# Fitting a minibinder to a GrpB family protein

How does a small helical protein cover a surface that mixes greasy side chains with charged ones? On this bacterial GrpB family protein, aromatic rings lie among acids and bases, many of them in loops. A partner must bury nonpolar surface while compensating the polar groups it pulls out of water.

The target sequence is: MTHDGQRWSNADQDRVDLVEYDPQWPTLFEVEASRICSALGGAIEFSLEHFGSTAIPGLAAKPIIDIMLIVADQSQWARLVEPIKSLGYVFWADNPRPDRMFFVKGMPPFGERRTHHIHVRTPTDSRAPILFRDYLRRHPEEVVWYAALKHELAERFPADRDAYTEGKKQFVGEIIGKAESSPETA

The starting binder, 88 residues long, is: MSVKSFIFAYQSGNSDFRVYTLRQLEEEFEEFSYSSMEDALFFLQFAEVEAEEKGDDEILEVLREVMEEINRRFAEYDDDFDFYYYLA

Folding the sequences together gives this model.
Amino acid sequence: MTHDGQRWSNADQDRVDLVEYDPQWPTLFEVEASRICSALGGAIEFSLEHFGSTAIPGLAAKPIIDIMLIVADQSQWARLVEPIKSLGYVFWADNPRPDRMFFVKGMPPFGERRTHHIHVRTPTDSRAPILFRDYLRRHPEEVVWYAALKHELAERFPADRDAYTEGKKQFVGEIIGKAESSPETA
Amino acid sequence: MSVKSFIFAYQSGNSDFRVYTLRQLEEEFEEFSYSSMEDALFFLQFAEVEAEEKGDDEILEVLREVMEEINRRFAEYDDDFDFYYYLA
């Protein structure tokens, strides 16, 4: 008897799901940023940035709102965990990388799929993702190129997210390099 | 037994954890992607909380061993891979 007990599948988790840019993505970020601000209160100095592909107008992306939570004082990072979990996030408790924290909202069983990520970084470690975002926001010709690259990679590697990610490295590195060498950066 | 098969067996409410070892699971991890290991890790964290509340020490030990191995595999990725992964 074939049992339909496949609740979790490796192929489903590796699927490269690109959707066209949704102008509601900045609003989804602002709503969540407001909830984060309320949960954290005023005791910890922090800032919030919308980053990743959903932060770049016109860019096809996986529809997850990536949020950078920037906290210079790493001694305060442990205090972030419970307030953020109170908003429905799951925390990566034993991350082997000591220079970051990561939270996920929306994945089963609490929702149908990931909707938000929170990445905790120092200002120094947040710089490259923000430079990338800001450069592309100012250079729509590069956004067109990046979108085409992502579609090509997704077609070539429709169920191999690691290969898709590797294929982006050169372009992303080139953009960051351009952003770092320009006085108009950000 | 693969990490995927382990999770499925636990969701079904019955698993013989005494026949599984970390060595057997390590052989299966060779084919797991970053995203698959990440999802498994978060799911196992929920299972750990439930097993702790039930006092199921045998399952807790297996869950913790699997999560420890998954986190060890994450340390083997290039320093910046997660950066590029999240720029999707």
């Amino acid at each position: 008897m074939t049992h339909d007990g496949q609740r979790w599948s490796n192929a489903d988790q590796d699927r490269v799901d690109l959707v066209e840019y949704d102008p509601q993505w900045p609003t989804l970020f602002e709503v969540e940023a407001s909830r984060i601000c309320s949960a954290l209160g005023g005791a910890i100095e922090f800032s919030l940035e919308h980053f990743g592909s959903t932060a770049i107008p016109g860019l096809a992306a996986k529809p997850i709102i990536d949020i950078m939570l920037i906290v210079a004082d790493q001694s305060q990072w442990a205090r972030l965990v419970e307030p953020i979990k109170s908003l429905g996030y799951v925390f990566w408790a034993d991350n082997p990388r000591p220079d970051r924290m990561f939270f996920v909202k929306g994945m089963p069983p609490f929702g149908e799929r990931r909707t938000h990520h929170i990445h905790v970084r120092t200002p120094t470690d947040s710089r490259a993702p923000i430079l990338f975002r800001d450069y592309l926001r100012r250079h729509p010709e590069e956004v067109v190129w990046y979108a085409a690259l992502k579609h090509e990679l997704a077609e070539r590697f429709p169920a191999d997210r690691d290969a898709y990610t590797e294929g982006k490295k050169q372009f992303v590195g080139e953009i960051i390099g351009k952003a770092e060498s320009s006085p108009e950066t950000a | 037994m693969s990490v995927k098969s382990f999770i499925f067996a636990y969701q079904s409410g019955n698993s013989d954890f005494r026949v599984y070892t970390l060595r057997q699971l390590e052989e299966e991890f060779e084919e797991f992607s970053y995203s698959s290991m990440e999802d498994a890790l978060f799911f196992l964290q929920f299972a750990e909380v439930e097993a702790e509340e039930k006092g199921d020490d045998e399952i807790l030990e297996v869950l913790r061993e699997v999560m420890e191995e998954i986190n060890r595999r994450f340390a083997e990725y290039d320093d910046d891979f997660d950066f590029y992964y999240y720029l999707a």

Structures and outcomes here are computed rather than measured, with each mutation's effect inferred from the modelled interface. Every candidate is compared with the baseline, the best design so far.

## 1. D79W

Problem: Suppose D79W is introduced into the binder. What happens to its binding?

Solution: It is predicted to weaken, so the baseline stays. In binder helix 5, D79 forms a salt bridge with target R97. Tryptophan instead lies against target W92, N95, P96, R97 and R100, while the backbone of binder Y77 loses its hydrogen bond to target R97. The added surface apparently fails to repay the lost polar interactions.

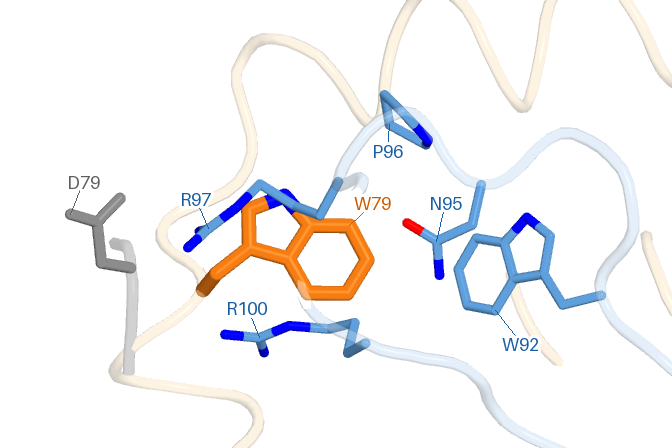
D79W, with the old side chain gray, the new one orange, and target W92, N95, P96, R97 and R100 blue. Here and below, any dashes link polar atoms that lie close in one sampled model; the text follows the consensus of the predictions, so the two can differ.

## 2. N71K

Problem: What does N71K do to affinity for the target?

Solution: It leaves predicted affinity about the same and is not adopted. N71, in binder helix 4, hydrogen-bonds to target W92 and touches P96. Lysine keeps the proline contact but exchanges the hydrogen bond for a salt bridge with target D94, plausibly an even trade.

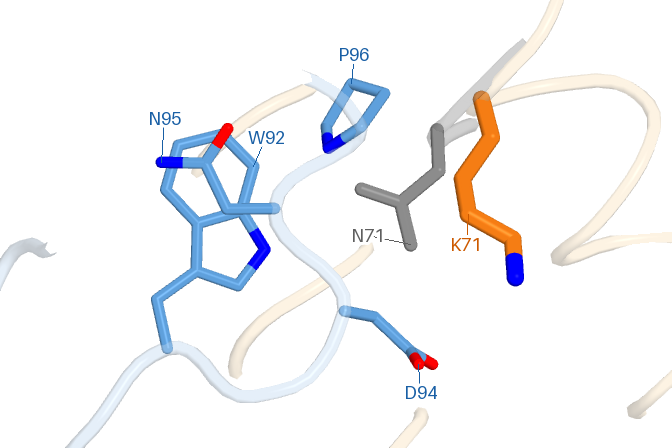
N71K beside target W92, D94, N95 and P96.

## 3. L41D

Problem: Would L41D hurt how this binder sticks to the target?

Solution: Yes, it is predicted to hurt badly. L41, in binder helix 3, rests against target W92. With aspartate, the binder has no reliable placement, so there are no new contacts to read. A likely cause is the cost of burying a carboxylate where leucine covers an aromatic ring.

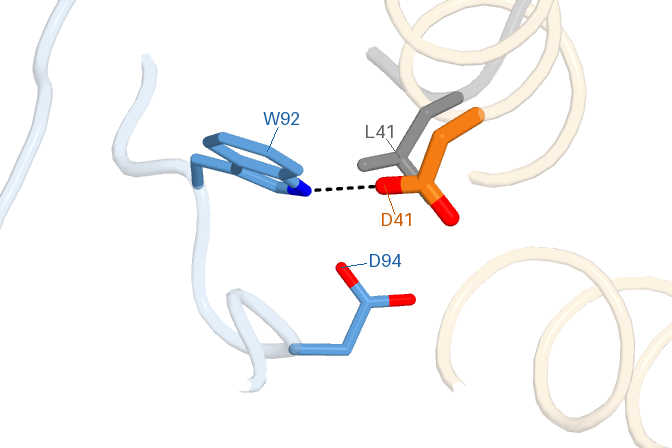
L41D with target W92 and D94.

## 4. K4Y

Problem: Would swapping the baseline for the K4Y candidate improve our binder?

Solution: No, the prediction is a large setback. K4, in binder helix 1, lies against target W8 and N10, whereas tyrosine finds no lasting partner. Hydrogen bonds from binder Y77 to target D162 and from the binder's Y84 backbone to target K168 also disappear. Lysine's flexible chain may fit here in a way that a rigid ring cannot.

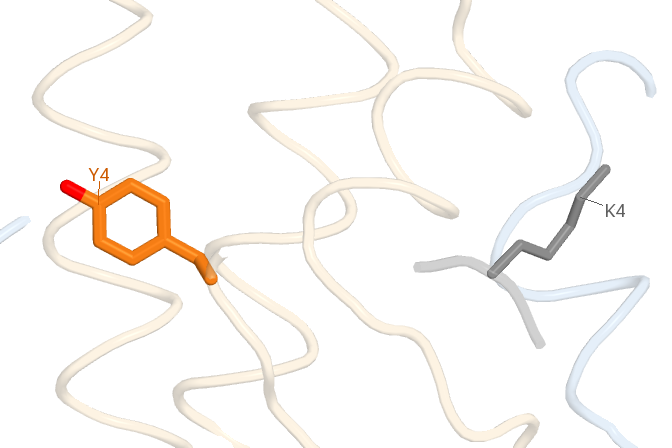
K4Y, with the old binder laid onto the new pose and no target residue near enough to draw.

## 5. F42T

Problem: Is the binder weaker or stronger with F42T?

Solution: Much weaker, by prediction. F42, in binder helix 3, nestles among target V90, W92, F102, V104 and M107. The threonine candidate cannot be placed on the target with confidence. Its short, partly polar side chain probably leaves this hydrophobic pocket unfilled.

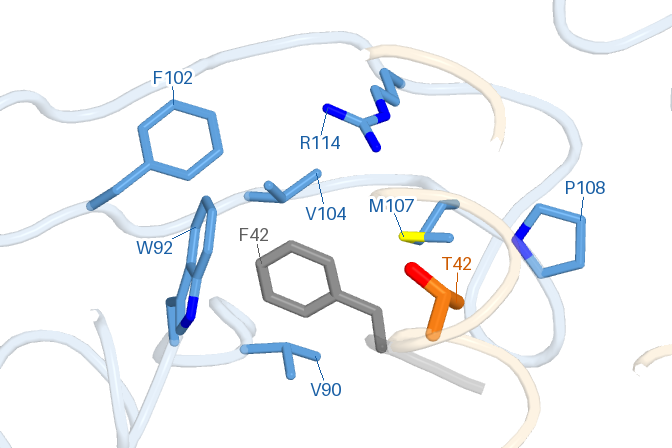
F42T laid onto the earlier design's pose, among target residues including V90, W92, F102, V104 and M107.

## 6. N71Y

Problem: Suppose we introduce N71Y. How does binding respond?

Solution: It is expected to weaken sharply. Tyrosine touches target D94 but gives up asparagine's contacts with W92 and P96. Binder Q45 also loses its hydrogen bonds to the target backbone, and binder D79 its salt bridge. Since lysine sheds the same W92 bond harmlessly, the likelier trouble is a bulky ring that disturbs its surroundings and brings no compensating charge.

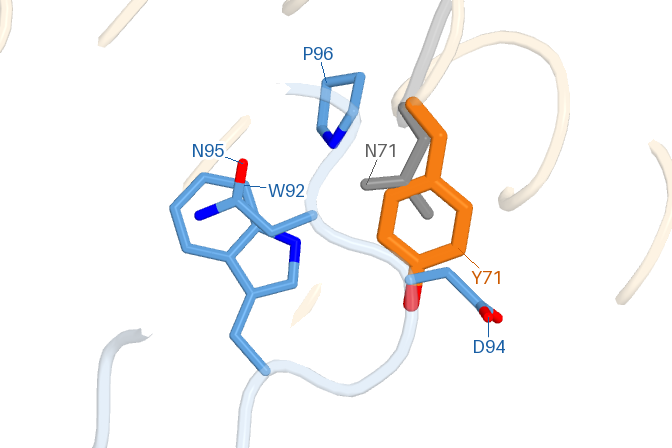
N71Y near target W92, D94, N95 and P96.

## 7. F74W

Problem: What does F74W do to affinity?

Solution: It lowers the computed affinity. F74, in binder helix 4, leans on target W92 and P96. Tryptophan keeps both and adds packing and a backbone hydrogen bond with target R97. Nearby, binder D79 gains a salt bridge to target R100 but approaches the target's negative D99. That repulsion may contribute, though the contacts do not clearly explain the decline.

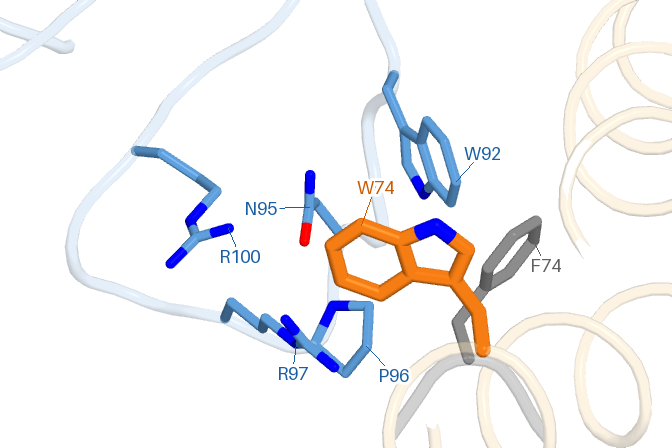
F74W with target W92, N95, P96, R97 and R100.

## 8. L87F

Problem: Would L87F hurt the binder's hold on the target?

Solution: Yes, a large loss is predicted. L87, in binder helix 5, fits against target F51, F132 and V172, and its backbone hydrogen-bonds to S53. Phenylalanine leaves target F51 and S53 for P129, I176 and K168. The binder shifts, pulling its F81 away from target D162 and T165. The ring seems to suit the chemistry of this recess but not its shape.

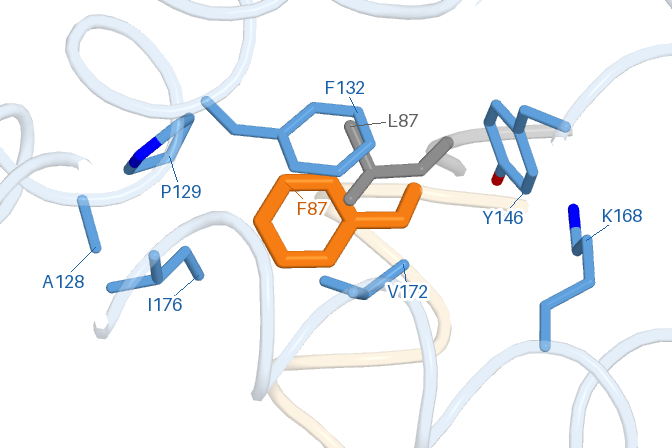
L87F among target residues including P129, F132, K168, V172 and I176.

## 9. Y86H

Problem: Would replacing the baseline with the Y86H candidate be an improvement?

Solution: No, it is predicted to be a lateral move, and tyrosine stays. Y86, in binder helix 5, contacts target F102, H117 and H119. Histidine lets go of H117 but retains the others, which suggests that a smaller flat ring can do much the same job.

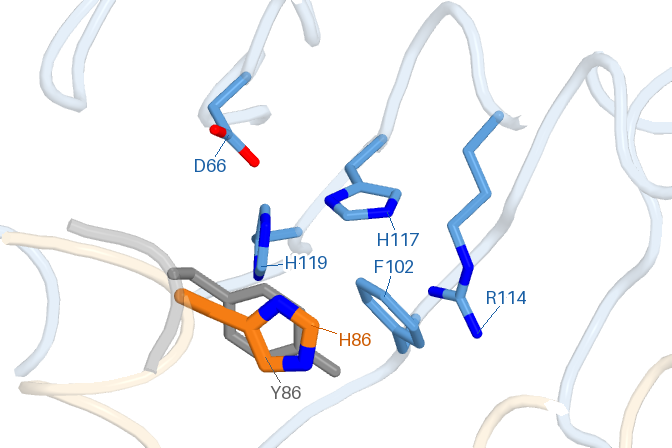
Y86H beside target residues including F102, H117 and H119.

## 10. F81G

Problem: Weaker or stronger: the binder with F81G?

Solution: Far weaker, as modelled. F81, in binder helix 5, covers target D162, T165 and E166, while glycine makes no persistent contact. New polar contacts from binder S35 and D39 do not rescue it. Removing the ring probably costs packing, and glycine's flexibility may also loosen the helix.

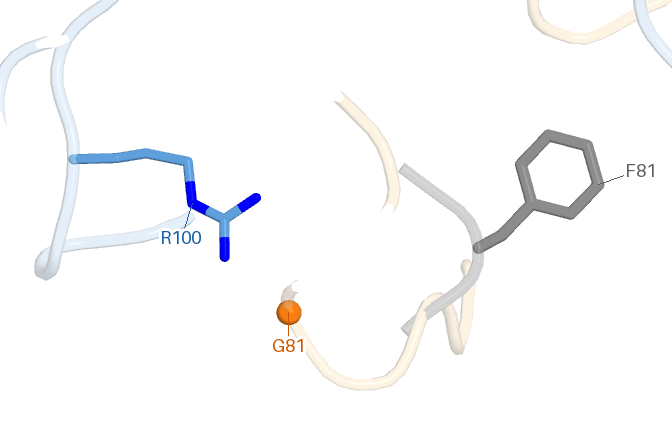
F81G, with the old binder laid onto the new pose and target R100 drawn.

## 11. Q11D

Problem: Suppose the binder carries Q11D. What becomes of its binding?

Solution: It is predicted to fall steeply. Q11, in binder helix 1, rests against target R7, and with aspartate no dependable arrangement of the complex emerges. An acid near arginine looks attractive, so the contacts offer little explanation. Aspartate's shorter reach and poorer tendency to form helices are possible causes.

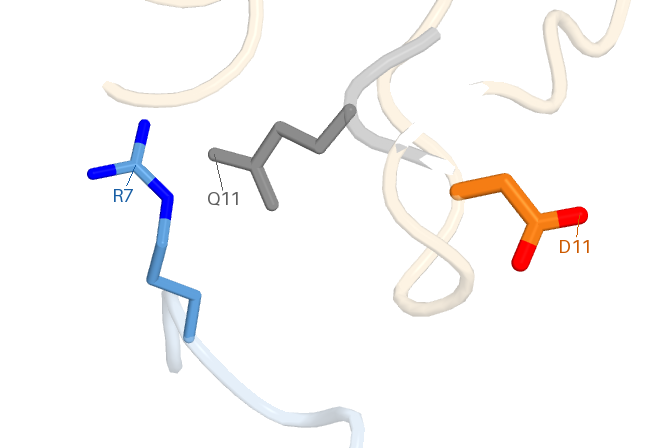
Q11D laid onto the earlier design's pose, next to target R7.

## 12. A47V

Problem: What effect does A47V have on affinity?

Solution: It raises predicted affinity, and this candidate becomes the baseline. Neither alanine nor valine at this position in binder helix 3 keeps up contact with the target, so direct contacts cannot explain the gain. Perhaps the larger side chain fills space within the binder and steadies the helix.

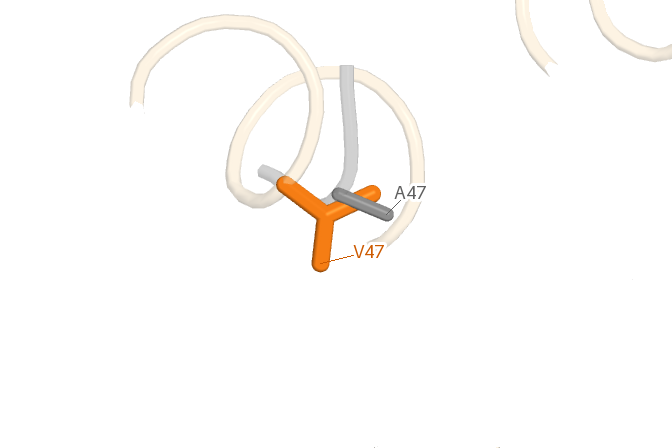
A47V, with no target residue close enough to be drawn.

## 13. Y84V

Problem: Would adding Y84V hurt how the binder sticks?

Solution: No, it is predicted to help, and it joins A47V in the baseline. Y84, in binder helix 5, touches target K169 and V172, with a backbone hydrogen bond to K168. Valine loses that bond but sits against target T165, K168, K169 and V172. Meanwhile, binder D82 trades its salt bridge with target R121 for one with R97. A compact nonpolar group may nest better along this target helix, where the lysine stems offer hydrocarbon surface.

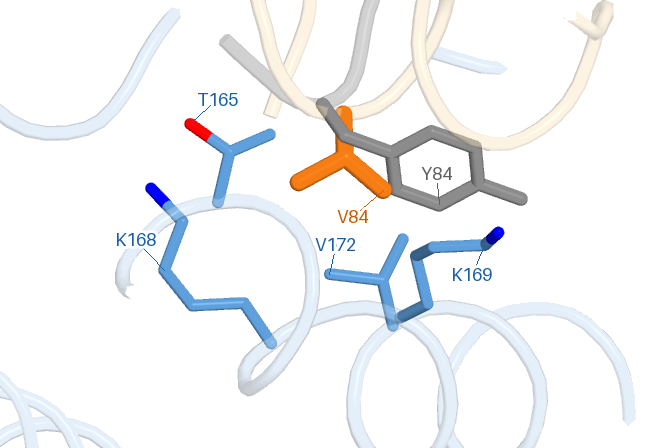
Y84V against target T165, K168, K169 and V172.

## 14. F81H

Problem: Would exchanging this baseline for its F81H variant improve the design?

Solution: No, a setback is predicted. Binder F81 now lies on target D162 and T165, whereas histidine only grazes T165 and K169. Together with the glycine result, this suggests that the position needs a broad nonpolar face, even though its target neighbours are polar.

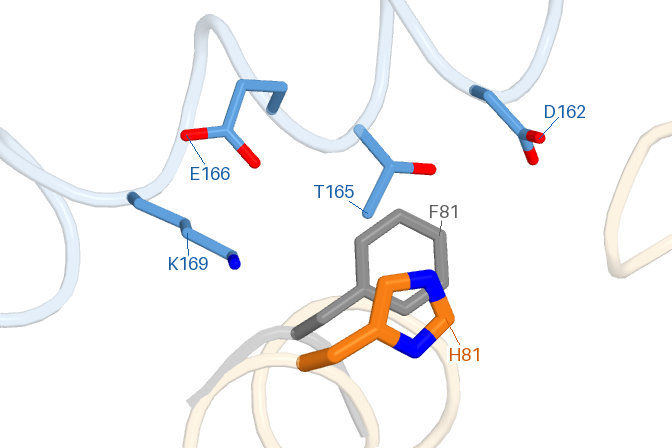
F81H with target D162, T165, E166 and K169.

## 15. Y34H

Problem: Does Y34H make binding weaker or stronger?

Solution: Weaker, according to the prediction. At this position in binder helix 3, tyrosine and histidine both hydrogen-bond to target D162 through their backbone. Binder M1 even gains backbone hydrogen bonds with target R7 and S9. The contacts leave this decline unexplained.

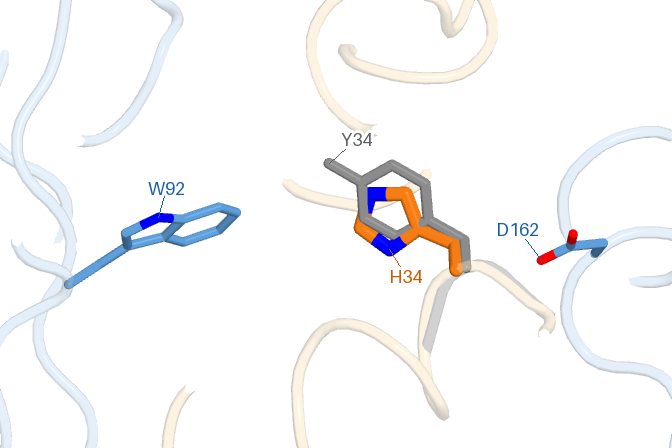
Y34H near target W92 and D162.

## 16. V84Q

Problem: Suppose V84Q goes into the binder. What happens to binding?

Solution: It is expected to weaken greatly. Valine's packing along target T165, K168, K169 and V172 dwindles to glutamine's faint touch on K169. The binder moves, and its D78 loses a salt bridge with target K169. Tyrosine and valine both offer nonpolar surface here, which a flexible amide presumably cannot replace.

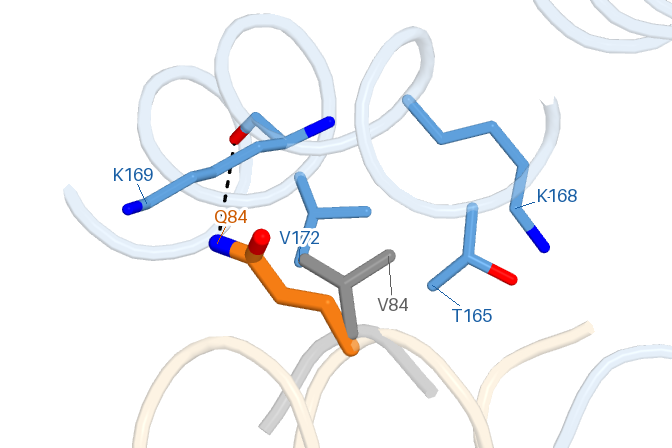
V84Q beside target T165, K168, K169 and V172.

## 17. E38Y

Problem: What does E38Y do to affinity for this target?

Solution: It lowers modelled affinity severely. E38, in binder helix 3, touches target W92 and forms a salt bridge with R114. Tyrosine keeps the tryptophan contact but has no charge to offer the arginine, and the binder settles differently. The ion pair probably helps hold this helix in register.

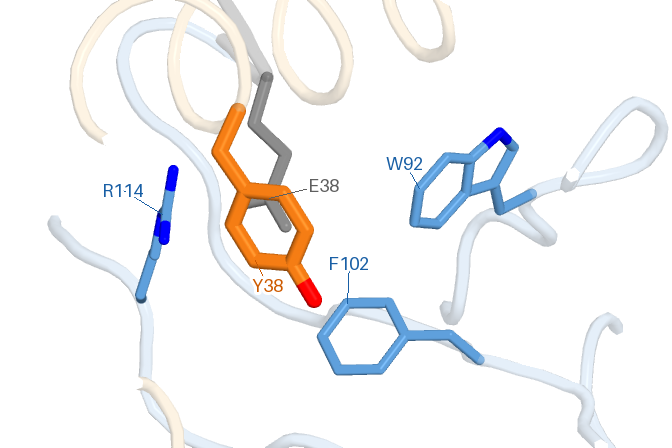
E38Y with target W92, F102 and R114.

## 18. F43R

Problem: Would F43R hurt the binder's grip?

Solution: Yes, the predicted damage is large, so the baseline stands. Its F43, in helix 3, presses against target W8, which arginine merely brushes. Binder D39 also loses its salt bridge to target R114. The mutation likely sacrifices aromatic packing, and its positive charge may distract D39, one helical turn away.

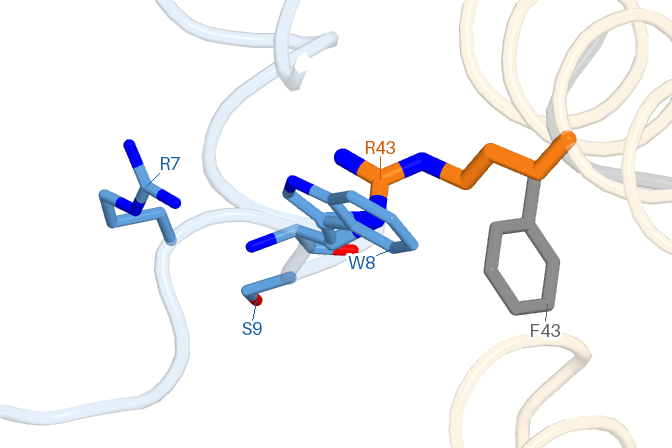
F43R next to target R7, W8 and S9.

## What this target wants from a binder

The best design carries A47V and Y84V and is predicted to bind far better than the start.

Its sequence is: MSVKSFIFAYQSGNSDFRVYTLRQLEEEFEEFSYSSMEDALFFLQFVEVEAEEKGDDEILEVLREVMEEINRRFAEYDDDFDFVYYLA

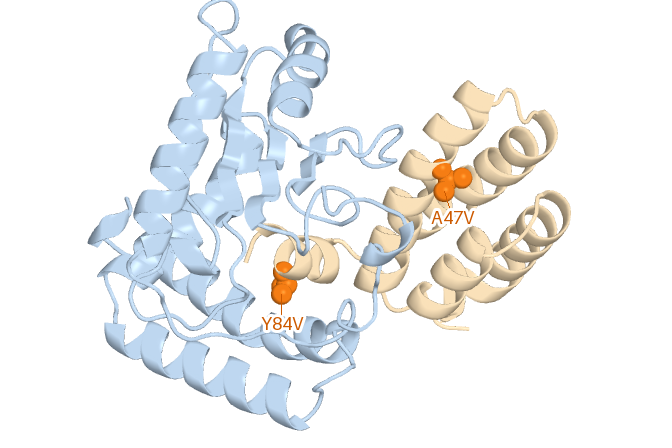
The final complex, with the target pale blue, the binder pale orange, and the A47V and Y84V side chains as orange spheres.

In binder helix 3, the predictions favor a hydrophobic face with acids at its edge: L41 on target W92, F42 in the neighbouring pocket, F43 on target W8, and E38 paired with target R114. Valine is preferred to alanine at binder position 47, despite making no lasting contact with the target.

In binder helix 5, they favor an acid at 79 and closely fitted nonpolar groups: phenylalanine at 81, compact valine at 84 and leucine at 87. Binder position 86 tolerates histidine, and position 71 in helix 4 tolerates lysine. The binder's K4, Q11 and Y34 fare better than the replacements tried, for less certain reasons.

The predictions argue against stripping the nonpolar anchors or making them polar, replacing the paired acids with rings, and adding aromatic bulk at binder positions 71, 74 or 87. They favor side chains that match the local shape and charge over those that merely touch more of the target.